Side-chain choices for a minibinder against Vibrio HypC

The binder covers a largely hydrophobic surface of the Vibrio hydrogenase assembly protein HypC, running from a group of strands and loops across the N-terminus to the C-terminal helix. The binder is a 94-residue helical protein that presents mainly its first two helices and the loop between them. All structures and binding effects here are computed, not measured in a laboratory.

Target sequence: MCLCIPSRVLSVDEDAMTAKVDTLGVCKEISTHLISDSIAVGDHLLVHVGFAISKINQQEAETNLATYEALLAEMEREDVAVLLS

Starting binder: SLAAEIEAAIKRARDGAQYAVDYIRDHLDSGRVTRFALMEYLDGIEYLLEVYNGVIDEYAGTDSQNLRDLRRLVRRLEDLRDEVEALLDEIDAQ

The two are predicted to dock like this:
Amino acid sequence: MCLCIPSRVLSVDEDAMTAKVDTLGVCKEISTHLISDSIAVGDHLLVHVGFAISKINQQEAETNLATYEALLAEMEREDVAVLLS
Amino acid sequence: SLAAEIEAAIKRARDGAQYAVDYIRDHLDSGRVTRFALMEYLDGIEYLLEVYNGVIDEYAGTDSQNLRDLRRLVRRLEDLRDEVEALLDEIDAQ
């Protein structure tokens, strides 16, 4: 099972099918090619390996983040950097 | 039209596959090749192969350059999967 971290959309580039997201305070660009629904600033996405997998609502994002906080506390910094890259 | 919608879906898949190949290649070349990172890339590649093979199967009869490109990109993803697996084997052998 992959580790998909909730990320919040900061901006969208519809022509490139990418978005800038905030993941635990880190800003990065991810691909939106797998998401057929429209994406707007403020939306929450599950992200894996540079790709948005799905849109999630605020409650799902909060639940997922709580789970990730527990996992991240036990992980090496190098591995956390992979999740956030 | 239906034909235009089909071609757009294929192009979207082709563009996404190209992005994925480039992304994974760049990260593998960056030297971030820990066992954890490789397992995440492997999981991601297998998911993407499932998605893109699904698109290929759905539109298999379409005469489209984007579909031919998508098939080529799927083969590149398979090659990347083989490379990631080989790197994992090297780490596990140490």

Each mutant is built on, and compared with, the best design so far, which I call the incumbent. Substitutions are always in the binder.

Mutant 1 has alanine in place of Glu40 and aspartate in place of Leu48, both in helix 2. Glu40 makes a backbone hydrogen bond with the target's His48, while Leu48 rests against the target's Leu34 and Phe51. This binder is predicted to be a far weaker hit than the incumbent, and has no reliable pose. Putting a charge against two greasy side chains is a plausible cause, though losing the glutamate may also matter.

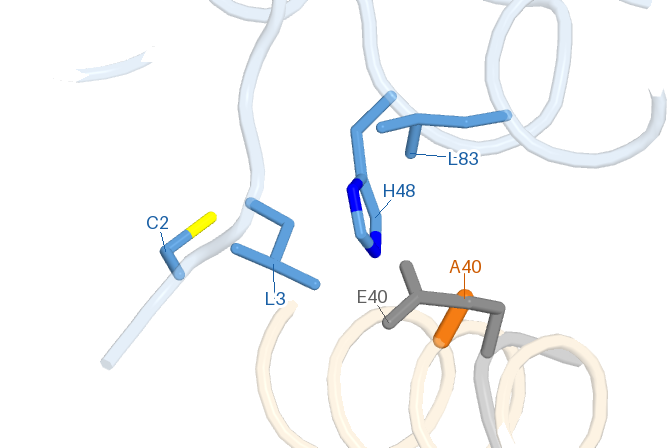
Alanine in place of Glu40 near target Cys2, Leu3, His48 and Leu83, with the old side chain gray, the new one orange and the target's residues blue. Only one of the repeated predictions is pictured each time, with dashes for its possible hydrogen bonds; the text counts only contacts that most of the models share.

Mutant 2 puts threonine in place of Phe36 and lysine in place of Glu40. Phe36, early in helix 2, nestles among the target's Leu3, Met75, Asp79 and Leu83. The predicted bottom line is poorer binding, with no trustworthy placement on the target. Threonine is probably too small to fill the ring's space, but the charge reversal at 40 could contribute too.

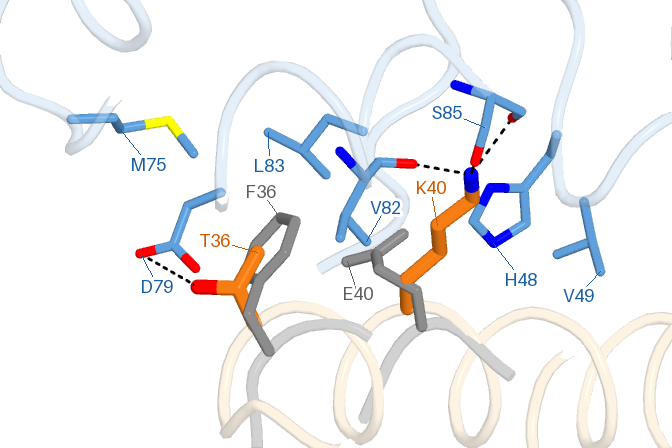
Threonine in place of Phe36 and lysine in place of Glu40, with target His48, Met75, Asp79 and Leu83.

Mutant 3 has glycine in place of Asp15, a helix 1 residue without a lasting target contact, and glutamate in place of Arg32, a loop residue that grazes the target's Ala81. The pair is a predicted gain for binding and becomes the incumbent. Gly15 brushes the target's His33, and Glu32 finds no regular partner. The target's His48 trades its backbone bond with Glu40 for a hydrogen bond with Asp43, and binder Thr34 leaves the target's Glu78. These contacts do not clearly explain the gain.

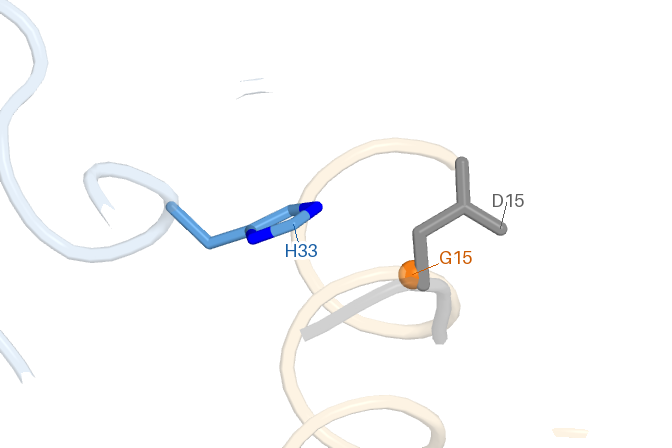
Glycine in place of Asp15, beside target His33.

Mutant 4 has lysine in place of Arg12 and proline in place of Val51. From helix 1, Arg12 lies against the target's Met17 and hydrogen-bonds to its Ile35 backbone; Val51, in helix 2, skims the target's Leu34. For this variant, predicted binding deteriorates. Lys12 touches the target's Met17 and His33 but loses the backbone bond, and Pro51 sits against Leu34. The missing bond, or proline's strain on the helix, may outweigh new bonds from binder Tyr23 to the target's Ser85.

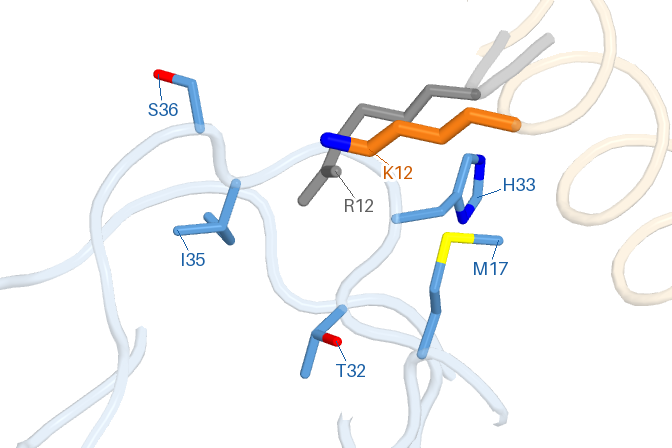
Lysine in place of Arg12, with target Met17, His33 and Ile35.

Mutant 5 puts leucine in place of Arg12 and threonine in place of Tyr19, whose ring extends from helix 1 over the target's Ser31 and Phe51. The model estimates sharply diminished binding and settles on no convincing complex. Leucine cannot make arginine's side-chain hydrogen bonds and threonine lacks tyrosine's reach, so either could be responsible.

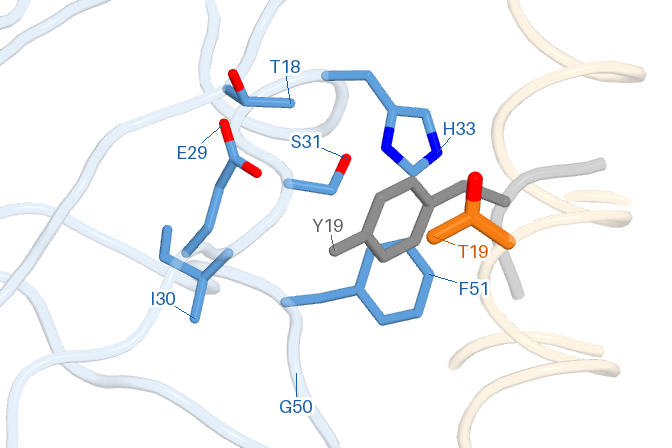
Threonine in place of Tyr19, with target Thr18, Ser31 and Phe51.

Mutant 6 has phenylalanine in place of Tyr23, which covers the target's Val49 and Gly50 from helix 1, and lysine in place of Tyr47, which meets the target's Ile53 from helix 2. This binder is a weaker predicted hit than the incumbent. Phe23 keeps the same partners, whereas Lys47 turns to the target's Cys2. Losing the ring over Ile53 seems the likelier cost, although the substitutions are not tested separately.

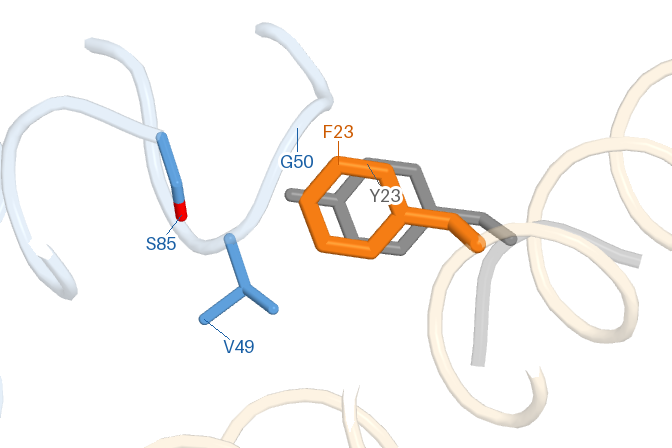
Phenylalanine in place of Tyr23, with target Val49, Gly50 and Ser85.

Mutant 7 has serine in place of Asp43 and alanine in place of Gly44, midway along helix 2. Asp43 touches the target's Cys2 and hydrogen-bonds to its His48; Gly44 only grazes that histidine and the target's Val49. The bottom line is improved predicted binding, and both substitutions carry forward. Ser43 makes only faint contact, but Ala44 reaches the target's Phe51. Binder Tyr23 also gains Phe51 and a bond to the target's Gly50 backbone, while Arg12 bonds to the target's Thr32 backbone. The added methyl may fill a small gap and steady the helix, though serine could share the credit.

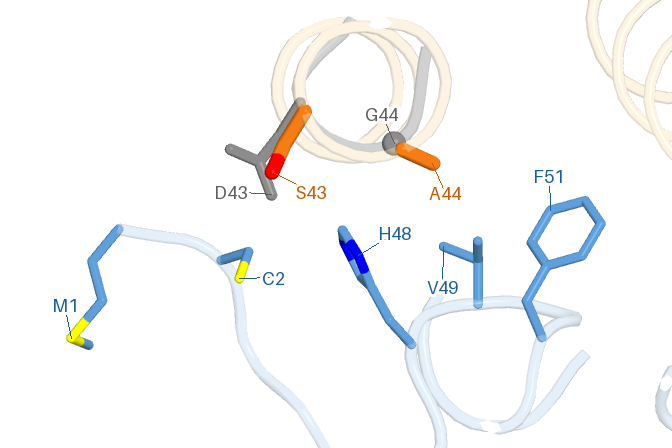
Serine in place of Asp43 and alanine in place of Gly44, with target Cys2, His48, Val49 and Phe51.

Mutant 8 brings tyrosine in place of Glu32, leucine in place of Ile45 and isoleucine in place of Val51. Of the old residues, only Val51 holds a steady contact, with the target's Leu34. The trio is a computed gain for binding and becomes the incumbent. Tyr32 lies against the target's Val82 and Ser85, Leu45 stays out of the interface, and Ile51 touches Leu34 only lightly. Binder Tyr47 gains packing and a hydrogen bond with the target's His48, while Arg12 loses its Thr32 bond. A ring covering the target's C-terminal end is an appealing explanation, but nothing isolates it.

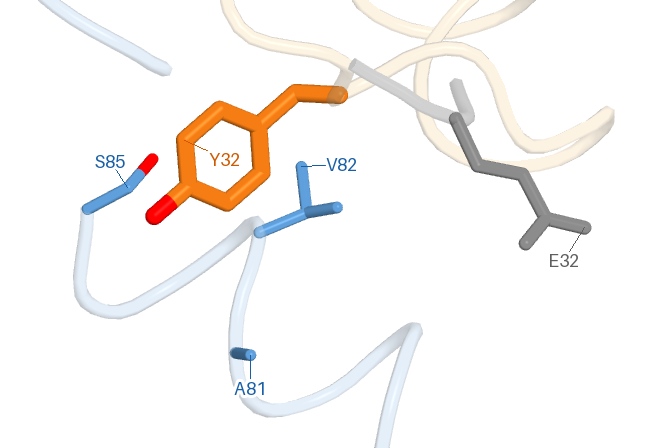
Tyrosine in place of Glu32 beside target Ala81, Val82 and Ser85, with the old binder laid onto the new pose.

Mutant 9 has leucine in place of Tyr19, now touching the target's Thr18, Ser31 and Phe51, and isoleucine in place of Tyr41, a helix 2 neighbor of the target's Val49. For this variant, predicted binding deteriorates severely, leaving no dependable pose. Both replacements are hydrophobic, which suggests that shape and reach matter at one or both positions.

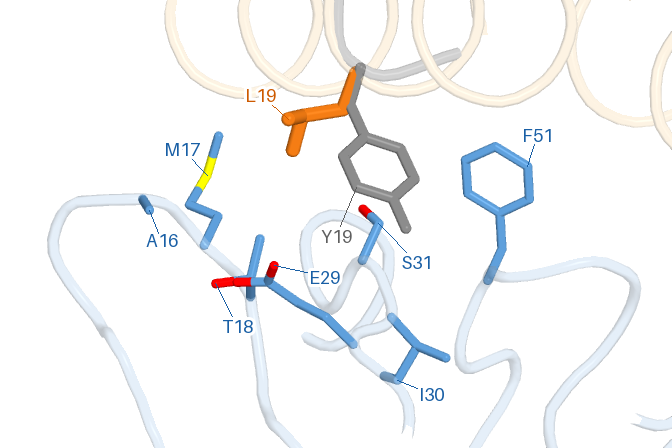
Leucine in place of Tyr19, with target Thr18, Ser31 and Phe51.

Mutant 10 puts methionine in place of that same Tyr19 and isoleucine in place of Ala37, which meets the target's Val82 from helix 2. The model estimates essentially unchanged binding, so the incumbent stays. Met19 keeps the target's Ser31 and swaps Thr18 and Phe51 for Met17 and His33. Ile37 spreads over the target's Asp79, Val82 and Leu83, while nearby binder residues lose some contacts. Methionine's flexible length may let it stand in for the ring, or Ile37 may offset a loss.

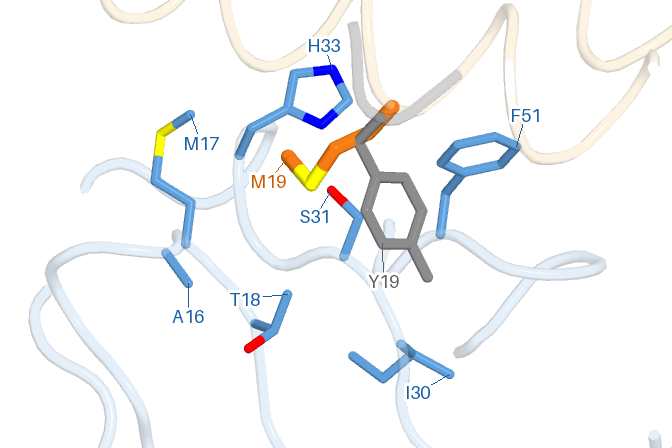
Methionine in place of Tyr19, with target Met17, Ser31, His33 and Phe51.

Mutant 11 has glycine in place of Ala20, which touches the target's Phe51 from helix 1, and alanine in place of Asp82, which sits in helix 3 without a steady target contact. This binder is predicted to be a stronger hit and takes over as incumbent. Gly20 just brushes Phe51, and Ala82 remains off the interface. Binder Ala44 shifts from Phe51 to the target's Val49, and Tyr23 loses its Phe51 contact and Gly50 bond. The contacts leave the gain unexplained; extra room for Phe51 or a steadier helix 3 are only guesses.

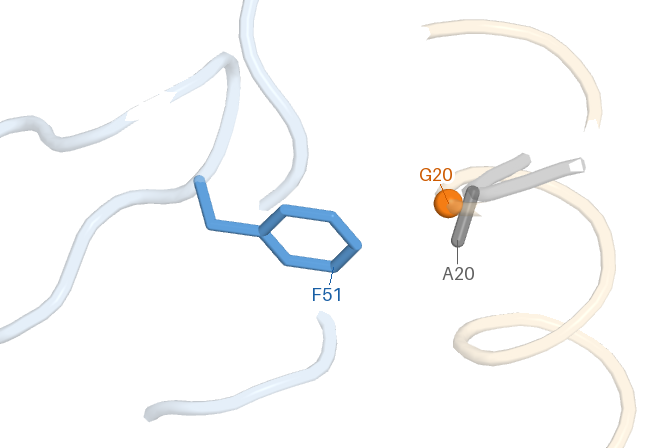
Glycine in place of Ala20, beside target Phe51.

Mutant 12 has glutamine in place of Glu40 and valine in place of Thr62, a loop residue with no regular target partner. Glu40 now hydrogen-bonds to the target's Leu3 backbone and to its His48. The predicted bottom line is binding about unaffected, and neither substitution is kept. Gln40 bonds to the target's Met1 and Leu3 backbone and leans on its His48, which gains a bond from binder Ser43; Val62 stays clear. Hydrogen bonding at 40 appears to matter more than charge.

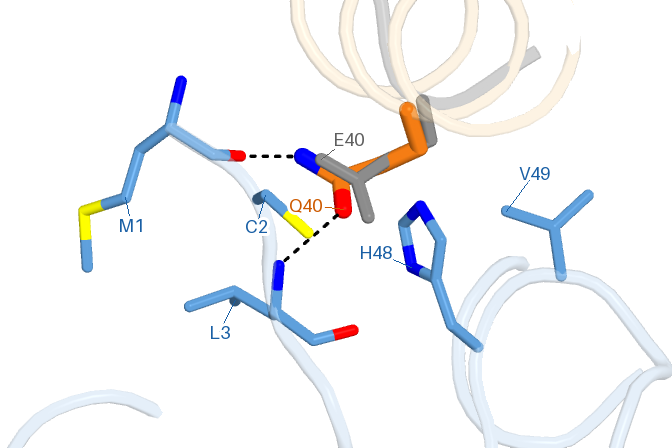
Glutamine in place of Glu40, with target Met1, Leu3 and His48.

Mutant 13 puts histidine in place of Thr34 and isoleucine in place of Glu40, with its Leu3 and His48 bonds to the target. From the loop, Thr34 touches the target's Glu78 and hydrogen-bonds to its Asp79. The pair is a large predicted loss for binding, with no credible pose. Isoleucine has no polar tip, and histidine may not fit where threonine's hydroxyl does.

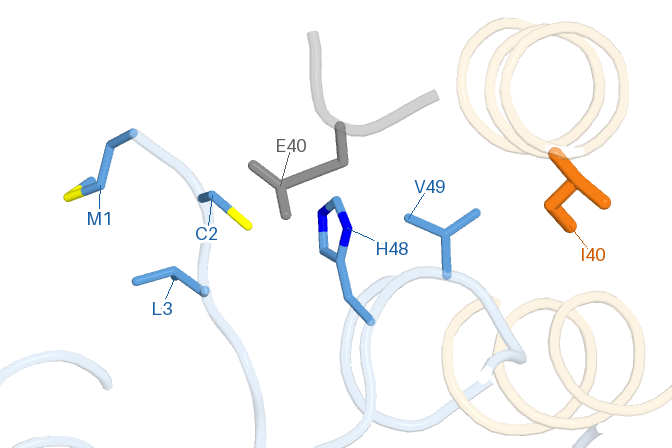
Isoleucine in place of Glu40 near target Leu3 and His48, with the variant laid onto the earlier design's pose.

Mutant 14 pairs glutamine in place of Glu40 with valine in place of Arg72, a helix 3 residue lacking any steady target contact. For this variant, predicted binding persists about unchanged, and the incumbent stands. Gln40 again bonds to the target's Met1 and Leu3 backbone and rests on its His48, while Val72 finds no partner. This supports the idea that a neutral amide suffices at 40.

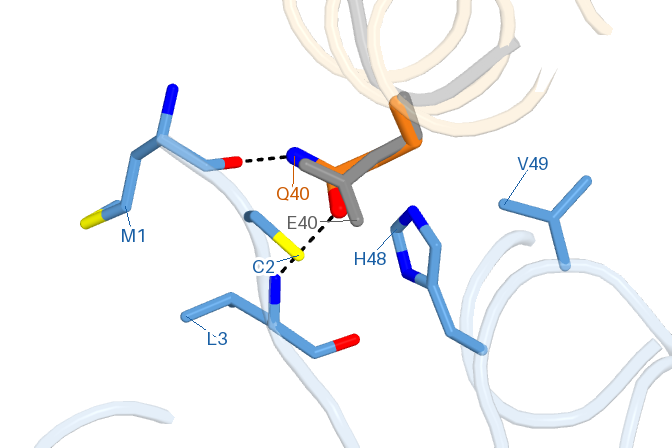
Glutamine in place of Glu40, with target Met1, Cys2, Leu3 and His48.

Mutant 15 has glutamine in place of Tyr19, asparagine in place of His27 and glutamate in place of Thr34. Tyr19 and Thr34 hold the contacts already described, and His27 hydrogen-bonds from helix 1 to the target's Ser85. The model estimates greatly diminished binding and cannot place the binder with confidence. Glutamate may be repelled by the target's Glu78 and Asp79, but the lost ring and histidine bond are also suspects.

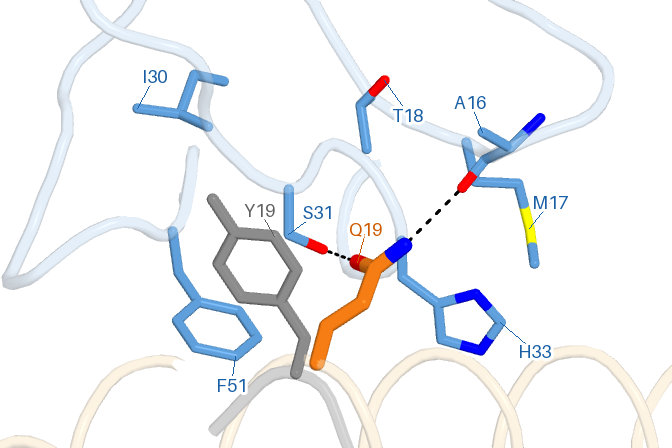
Glutamine in place of Tyr19, with target Thr18, Ser31 and Phe51.

Mutant 16 has alanine in place of Gly16, asparagine in place of Ser43 and tyrosine in place of Ala44. On the target, Gly16 of helix 1 skims His33 and Phe51, Ser43 skims Cys2 and His48, and Ala44 rests on Val49. This binder is a much weaker predicted hit than the incumbent, without a reliable pose. All three side chains grow, so crowding is likely, perhaps especially at 44.

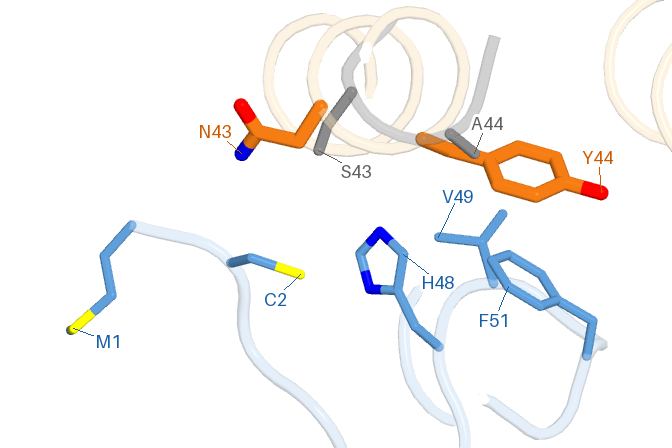
Asparagine in place of Ser43 and tyrosine in place of Ala44, with target Cys2, His48, Val49 and Phe51.

Mutant 17 puts tyrosine in place of Gly16, close to the target's His33 and Phe51, and valine in place of Thr34, partner of the target's Glu78 and Asp79. The bottom line is far poorer predicted binding, and no firm pose emerges. The ring probably has no room, and valine keeps threonine's shape while giving up its hydroxyl.

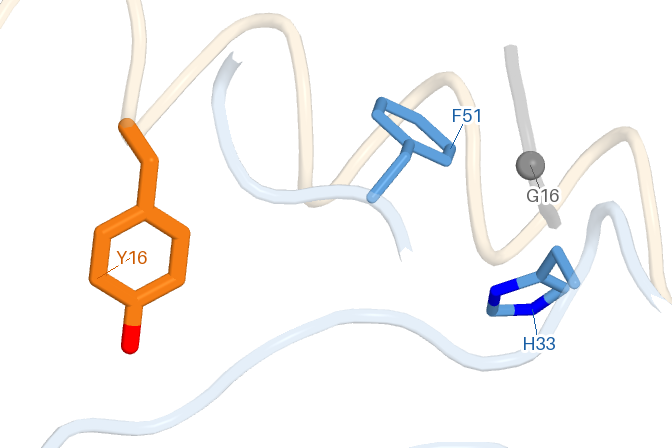
Tyrosine in place of Gly16 near target His33 and Phe51, with the variant laid onto the earlier design's pose.

Mutant 18 has alanine in place of Tyr19, the cover for the target's Thr18, Ser31 and Phe51, and leucine in place of Ile24, which grazes the target's Val49 from helix 1. The pair is a heavy computed loss for binding, with no dependable complex. Removing the ring is the likelier cause, though leucine may disturb the binder's own packing.

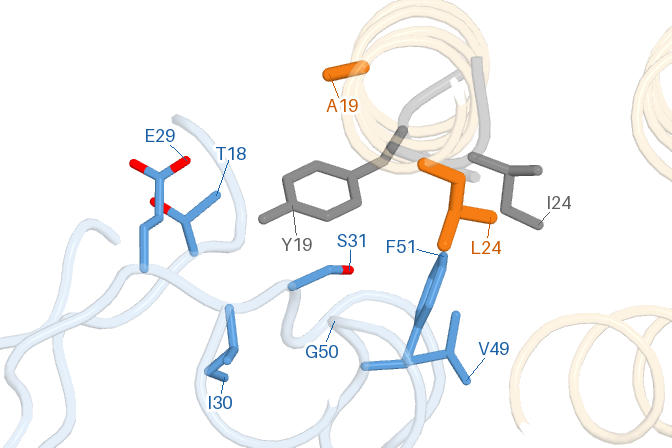
Alanine in place of Tyr19 and leucine in place of Ile24 near target Ser31, Val49 and Phe51, with the variant laid onto the earlier design's pose.

The best design overall is mutant 11, which has a confidently modelled interface and is predicted to bind far better than the start. It carries Gly15, Gly20, Tyr32, Ser43, Ala44, Leu45, Ile51 and Ala82.

Final binder: SLAAEIEAAIKRARGGAQYGVDYIRDHLDSGYVTRFALMEYLSALEYLLEIYNGVIDEYAGTDSQNLRDLRRLVRRLEDLRAEVEALLDEIDAQ

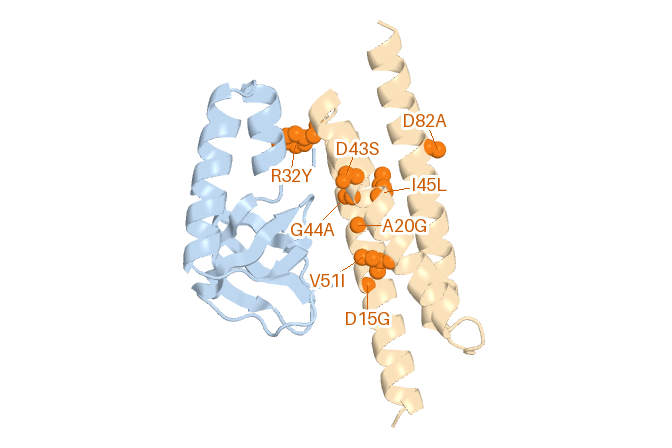
The whole final complex, with the target pale blue, the binder pale orange and the side chains that differ from the start as orange spheres.

So what does HypC want? Because the substitutions come in groups, each position's role is an inference. The predictions favor a hydrophobic center, with binder Tyr19 and Leu48 against the target's Phe51, Tyr23 over its Val49 and Gly50, and Tyr47 on its Leu34 and Ile53. At 19, only methionine holds level with tyrosine, and then alongside Ile37. Toward the target's C-terminus, they favor rings at binder positions 32 and 36.

Around that center, the predictions favor well-placed hydrogen bonds: Arg12 to the target's His33 and Ile35 backbone, His27 to its Ser85, Thr34 to its Asp79, and glutamate or glutamine at 40 to its N-terminal backbone. They also favor small residues where the proteins approach closely, with glycine at binder positions 15, 16 and 20, serine at 43 and alanine at 44. They argue against bulk at 16 or 44, charge at 47 or 48, short side chains at 19 or 36, and giving up the hydrogen-bonding groups at 12, 34 or 40.